# Tuning a minibinder against Rpo4

The target is DNA-directed RNA polymerase subunit Rpo4 from a Candidatus Woesearchaeota archaeon.

Target sequence: MAGIQVIKENPLCLAEIRQKLEEIKKRDKELNFRAKKTEDYLNSVTKLKLQKAEELKKELHNLGIERLRPLLIVKLIDVLPKDMDSLRALFSNESLSLKEEDFTKILDVVKKYV

Starting binder: SKERLEKELEFNQALRNVFQQFDEIEEEEKKKGRSEEEITKILDDMLEDFLEEQDEIFEELMSN

Predicted starting complex, target first:
Amino acid sequence: MAGIQVIKENPLCLAEIRQKLEEIKKRDKELNFRAKKTEDYLNSVTKLKLQKAEELKKELHNLGIERLRPLLIVKLIDVLPKDMDSLRALFSNESLSLKEEDFTKILDVVKKYV
Amino acid sequence: SKERLEKELEFNQALRNVFQQFDEIEEEEKKKGRSEEEITKILDDMLEDFLEEQDEIFEELMSN
């Protein structure tokens, strides 16, 4: 069995990573050059504020779709696909098989936050 | 594009891996008696190494 070790059962989405970087910034009163570049990236790509990202994470988890693992949920939050083609593209490299109705349920939830 | 999405996902996963280690590293270094400043340098060095390793992808993502 491949021991995929998730450091936490709840992997971090980009909004949560941005929060951790902000906590470092407050502790140290500034960010070094590389941390500032990381902050700029996160500000440019993070689509949801932290609370909305947490709400979406719960809603996706609550769909009860067995093969929708926590890491896939995080990718959905980070990418926030707007249509079925974008959603399928996100899953194209995954070795799991979701039913068509599962894709529809996921997209319906995600679109509420677009 | 699909290629941009794949690069974004790869970069985001690498970034996630770095940040998911921070709590454990911070806890361990505090037990060793390191100051907040020393811990900050360790975390900054991790981010620097990450961005240096991923520089080409990062610049592409930031340029559009």
């Amino acid at each position: 069995m491949a021991g995929i070790q998730v450091i936490k059962e709840n992997p971090l989405c980009l909004a949560e990573i941005r929060q951790k970087l902000e906590e470092i910034k407050k502790r140290d009163k500034e960010l070094n050059f590389r941390a500032k570049k990381t902050e700029d990236y996160l500000n440019s790509v993070t689509k949801l504020k932290l609370q909305k990202a947490e709400e979406l994470k719960k809603e996706l988890h609550n769909l009860g779709i067995e093969r929708l693992r926590p890491l896939l949920i995080v990718k959905l939050i980070d990418v926030l696909p707007k249509d079925m083609d974008s959603l399928r593209a996100l899953f194209s490299n995954e070795s799991l098989s979701l039913k068509e109705e599962d894709f529809t349920k996921i997209l319906d939830v995600v679109k509420k936050y677009v | 594009s699909k290629e941009r999405l794949e690069k974004e996902l790869e970069f985001n996963q690498a970034l996630r891996n770095v940040f998911q280690q921070f709590d454990e590293i911070e806890e361990e270094e505090k037990k060793k008696g390191r100051s907040e400043e020393e811990i900050t340098k360790i975390l900054d060095d991790m981010l620097e190494d990450f961005l240096e390793e991923q520089d080409e992808i990062f610049e592409e993502l930031m340029s559009n």

Every structure and binding outcome here comes from prediction rather than experiment.

## Trial 1: E36→D and L61→N

Both mutations sit in the binder's second helix, where E36 has no lasting target contact and L61 rests against target Y41. Predicted binding is weaker, so the starting design remains the current lead. D36 stays unengaged and N61 still meets Y41. A polar amide may suit that ring less well than leucine, though neither mutation is tested alone.

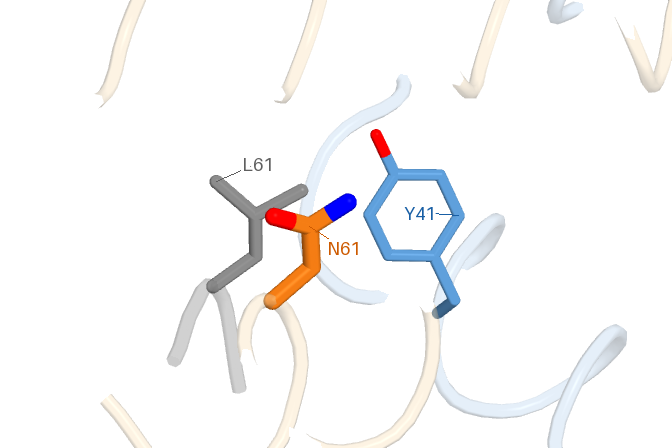
L61→N beside target Y41, with the old side chain in gray, the new one in orange and target residues in blue. Dashes in these pictures mark polar contacts in a single prediction; the text follows the consensus of the predictions, so the two can differ.

## Trial 2: K2→R, K7→L, Q20→S and E24→A

Of these first-helix residues, only Q20 engages the target, lying against its L12 and hydrogen bonding to that residue's backbone. The set is expected to enhance affinity and becomes the current lead. S20 only grazes target I7 and L12, and the other new residues make no consistent contact. The contacts leave the gain unexplained.

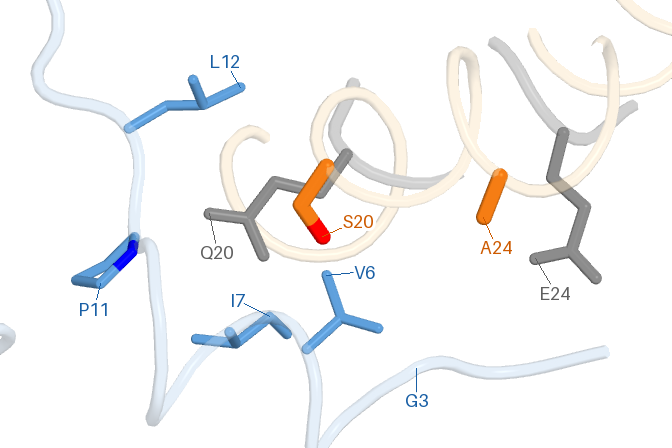
Q20→S and E24→A near target I7, P11 and L12.

## Trial 3: F58→Y

Binder F58, in the second helix, nestles against target K37 and Y41. With tyrosine there, predicted binding is about the same, and the lead keeps phenylalanine. Y58 retains those contacts and hydrogen bonds to the K37 backbone. Salt bridges to target R27 and R34 disappear elsewhere, perhaps offsetting it.

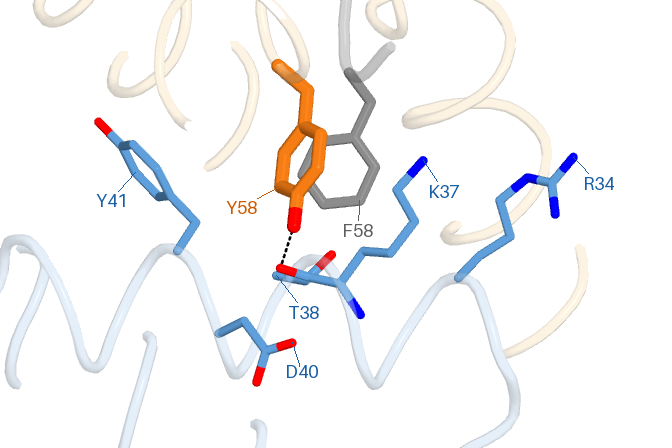
F58→Y beside target K37 and Y41.

## Trial 4: E48→F and E52→D

Binder E48 hydrogen bonds to target N32 and forms a salt bridge with target R34, which binder E52 also touches. The modelled interaction gets weaker, and the pair is dropped. F48 leans on R34 without the polar bonds, while D52 has no stable partner. Loosening the hold on this arginine from both positions may be the cost.

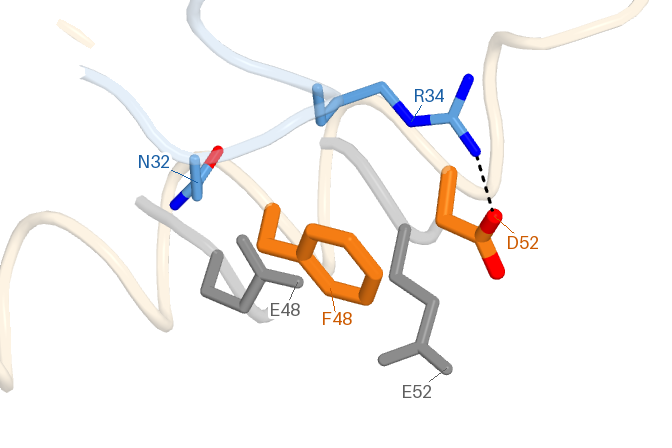
E48→F and E52→D near target N32 and R34.

## Trial 5: E59→K

Binder E59, late in the second helix, forms a salt bridge with target K37. Reversing its charge is expected to reduce affinity, so glutamate stays. K59 finds no regular partner, and it probably turns an attraction to the target's lysine into a repulsion.

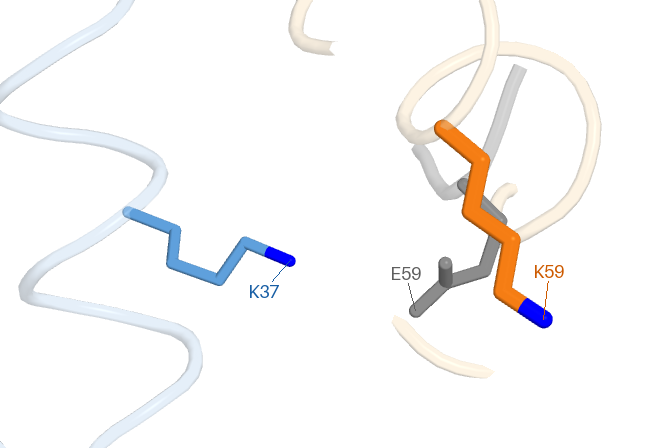
E59→K near target K37.

## Trial 6: E48→Y

This time binder E48, the partner of target N32 and R34, changes alone. Predicted binding holds roughly level, and the lead is unchanged. Y48 lies against N32, and binder L51 gains contact with target A35. That packing may compensate for the missing polar bonds, suggesting that charge is optional here.

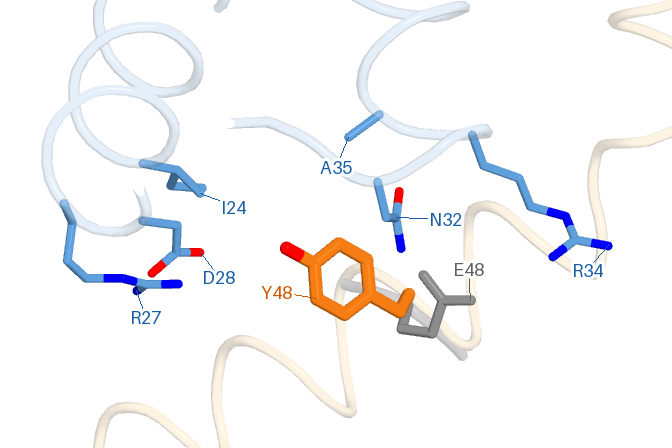
E48→Y near target N32, R34 and A35.

## Trial 7: E8→L and L51→M

Binder E8, in the first helix, just brushes target Y41 and V45, while L51, in the second, rests on target R34. The modelled interaction gets stronger, and both mutations join the current lead. L8 settles against Y41, and M51 reaches target K37 and T38. Leucine plausibly suits the aromatic ring, and flexible methionine may follow the target helix more closely, but their contributions cannot be separated.

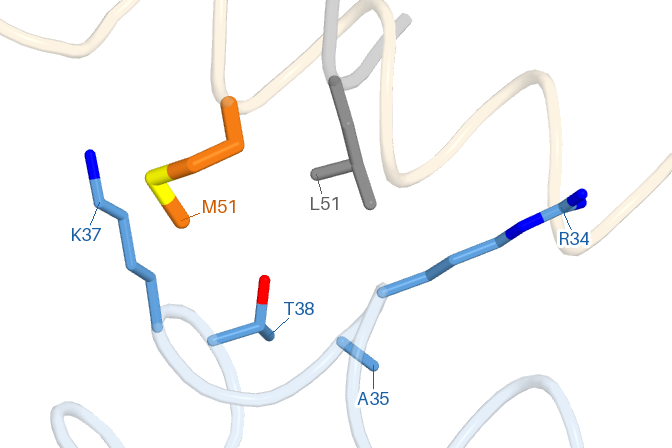
L51→M among target R34, A35, K37 and T38.

## Trial 8: T40→N and M62→R

Binder T40 hydrogen bonds to target R27 and touches D28. Near the binder's C terminus, M62 spreads across target D40, Y41 and S44. Predicted binding is much weaker, and neither mutation is kept. N40 preserves the bond to R27, but R62 loses methionine's contacts. That makes position 62 the likelier cause, with a charged side chain abandoning a patch that a nonpolar one covered.

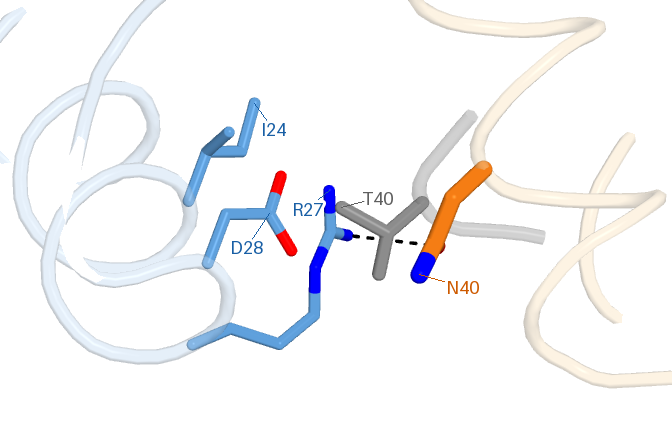
T40→N near target I24, R27 and D28.

## Trial 9: E6→G, K41→Y and M62→Y

In the binder, E6 skims target N93, K41 sits near the like charge of target R34, and M62 covers target D40, Y41 and S44. Together the mutations are expected to reduce affinity sharply, and they are discarded. The binder's G6 and Y41 have no lasting contacts, and its Y62 touches only D40. The rigid ring may fit poorly, and glycine could also destabilize the first helix.

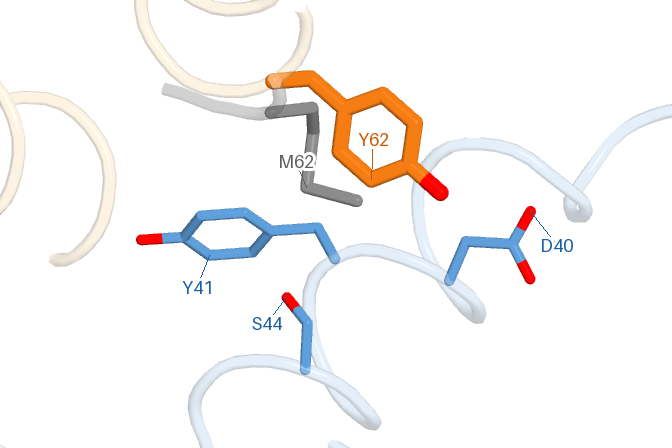
M62→Y beside target D40, Y41 and S44.

## Trial 10: F22→Q

Binder F22, in the first helix, lies against target I24. The modelled interaction gets far weaker with glutamine, so F22 stays. Q22 makes no consistent contact, and binder L8, L9 and R16 also lose contacts. Since the I24 contact comes and goes in earlier trials, the ring probably does more than touch it, perhaps helping to position the helix.

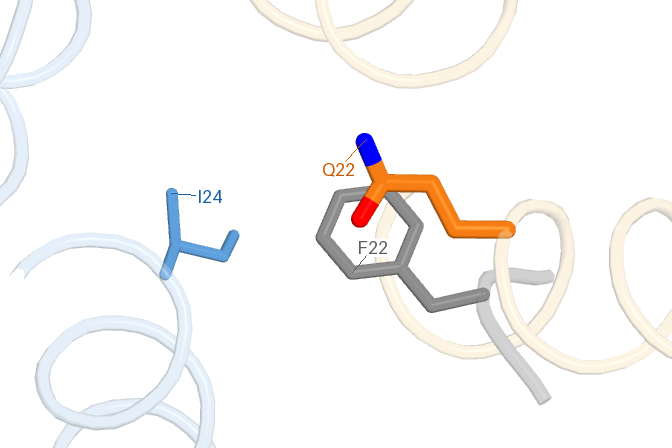
F22→Q near target I24.

## Trial 11: D23→I

Next along the helix, binder D23 forms a salt bridge with target K20. Predicted binding is stronger with isoleucine, which enters the current lead. I23 meets L12 on a target loop, and binder L15 picks up target T38 and L42. Covering a leucine seems to be worth more here than the charge pair, whose benefit may be limited by competition with water.

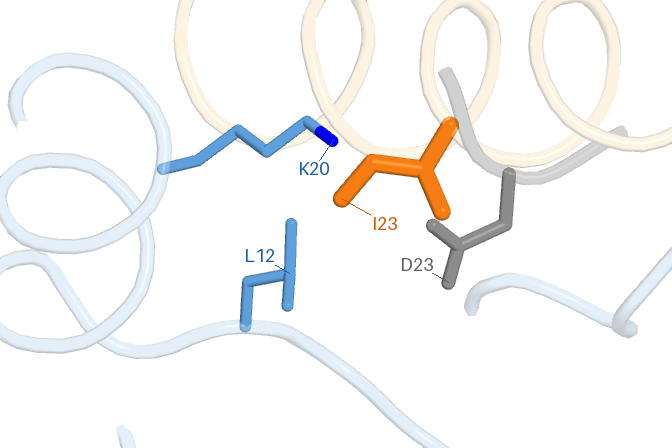
D23→I beside target L12 and K20.

## Trial 12: T40→S, D44→N and F58→Y

Binder T40 hydrogen bonds to target R27 and D28. Binder D44 hydrogen bonds to target N32 and pairs with R34, while binder F58 rests on target K37 and Y41. Predicted affinity is essentially unchanged, and the lead stands. S40 and N44 preserve the hydrogen bonds, the R34 salt bridge goes, and Y58 again bonds to the K37 backbone. These conservative swaps appear to leave the important contacts intact.

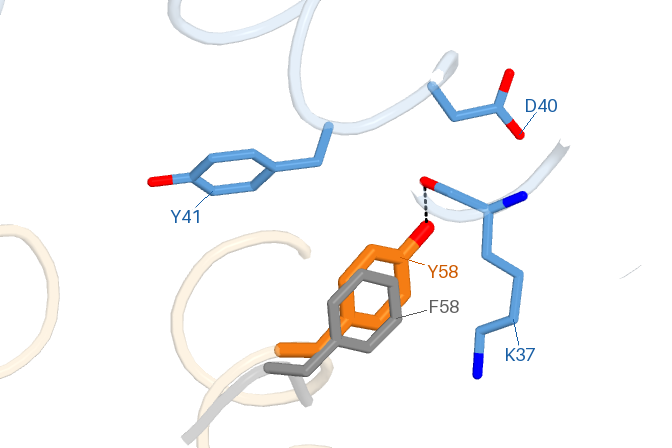
F58→Y beside target K37, D40 and Y41.

## Trial 13: E36→D, D44→N and E52→D

Binder E36 touches target R27 but sits near the like charge of target D28. Binder D44 engages target N32 and R34, and binder E52 has no regular partner. The combination is expected to enhance affinity and becomes the current lead.

D36 forms a salt bridge with R27, N44 keeps the bond to N32, and D52 takes over the pairing with R34. The shorter acids may place their charges better. Each mutation has appeared before in a set that brought no gain, so context probably matters and none earns individual credit.

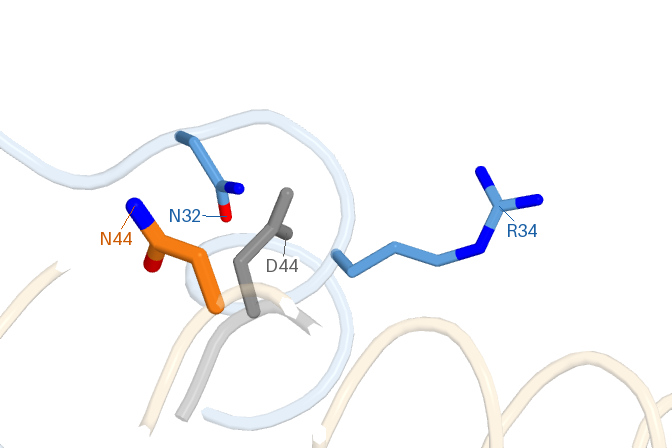
D44→N near target N32 and R34.

## Trial 14: R16→F and M62→K

Binder R16, in the first helix, touches target P11, L12 and L71, hydrogen bonds to the L12 backbone and forms a salt bridge with target D78. Binder M62 still covers target D40, Y41 and S44. Predicted binding is far weaker, and both mutations are rejected. F16 keeps the packing but cannot make arginine's polar bonds, while K62 loses S44. Either change could be responsible.

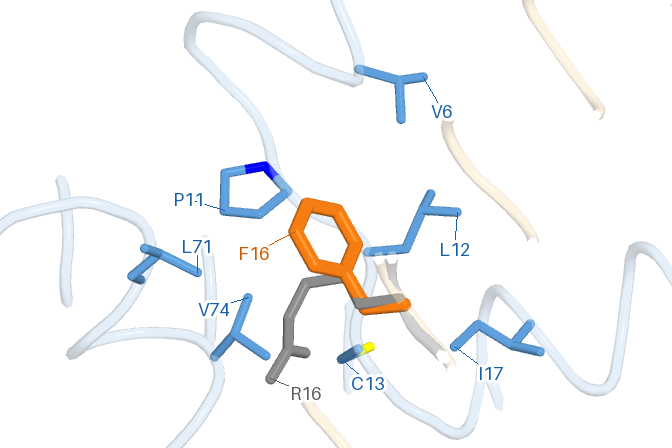
R16→F among target P11, L12, L71 and V74.

## Trial 15: R2→N and E6→L

At the binder's N terminus, R2 hydrogen bonds to target S92 and E6 has no lasting contact. The modelled interaction stays about as strong, so the lead is retained. N2 and L6 only graze target A89 and N93, respectively. This edge of the interface seems to contribute little.

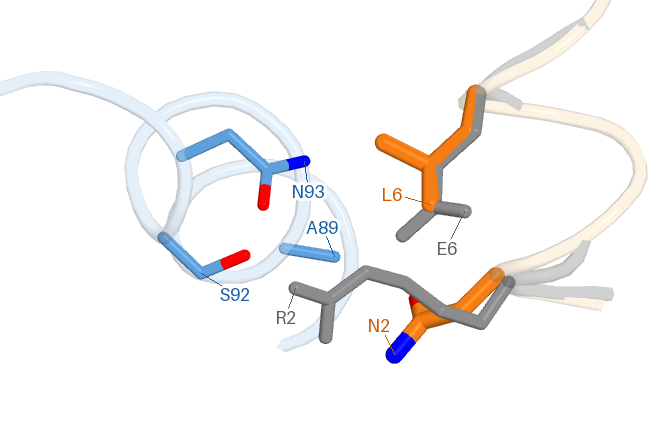
R2→N and E6→L near target A89, S92 and N93.

## Trial 16: E6→Q, I23→F and F58→W

Binder E6 is unengaged, I23 lies against target L12 and K20, and F58 meets target K37 and Y41. Predicted binding is weaker, and the set is left behind. Q6 hydrogen bonds to target N93, and the larger rings keep their predecessors' partners. Binder L9, L15 and R16 lose contacts, however, hinting that the added bulk shifts the fit.

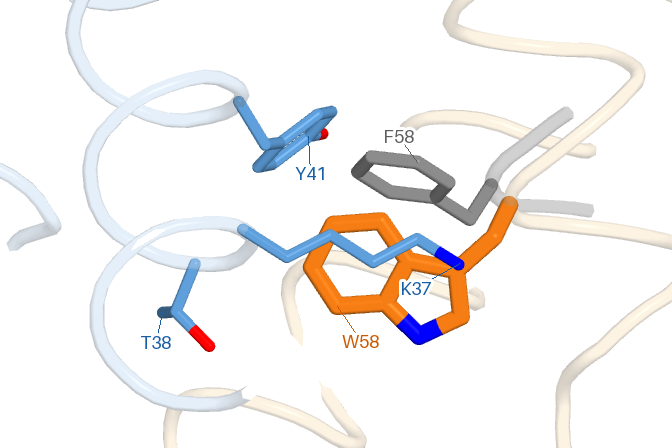
F58→W beside target K37, T38 and Y41.

## The final design

The best design comes from trial 13 and carries K2→R, K7→L, E8→L, Q20→S, D23→I, E24→A, E36→D, D44→N, L51→M and E52→D. Its predicted binding is much stronger than the starting design's, and its interface is modelled with confidence.

Final binder: SRERLELLLEFNQALRNVFSQFIAIEEEEKKKGRSDEEITKILNDMLEDFMDEQDEIFEELMSN

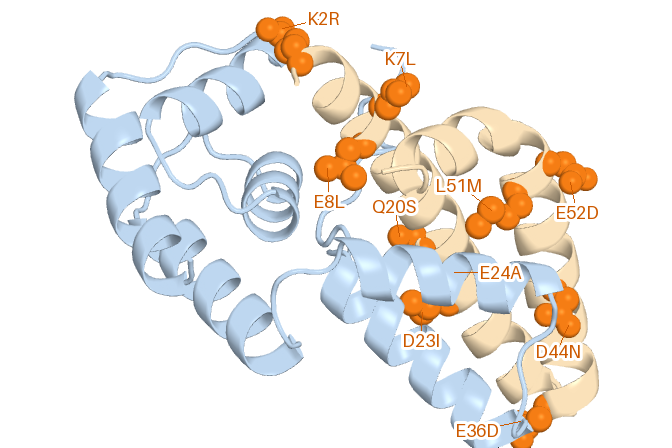
The final complex, with the target in pale blue, the binder in pale orange and side chains that differ from the start as orange spheres.

## What this target wants

The predictions favor nonpolar coverage by both binder helices. Binder F11, L15, F58, L61 and M62 surround target Y41, while binder F19, F22 and I23 cover the surface formed by target L12, I17, K20 and I24. The clearest evidence, from single mutations, favors phenylalanine over glutamine at 22 and isoleucine over aspartate at 23. Position 58 accepts phenylalanine or tyrosine, and methionine at 51 belongs to a favorable pair.

Around that packing, the models favor acids facing the target's R27, R34 and K37, supplied by binder E26, D36, D52 and D55. Small hydrogen-bonding residues suit binder positions 40 and 44. Binder R16 looks worth preserving for its bonds to target L12 and D78, although it is never changed alone.

The predictions argue against lysine at binder position 59 and, less firmly, against enlarging 23 and 58 together. Replacing M62 also looks risky: every variant that does so has much weaker predicted binding, though each carries other mutations too.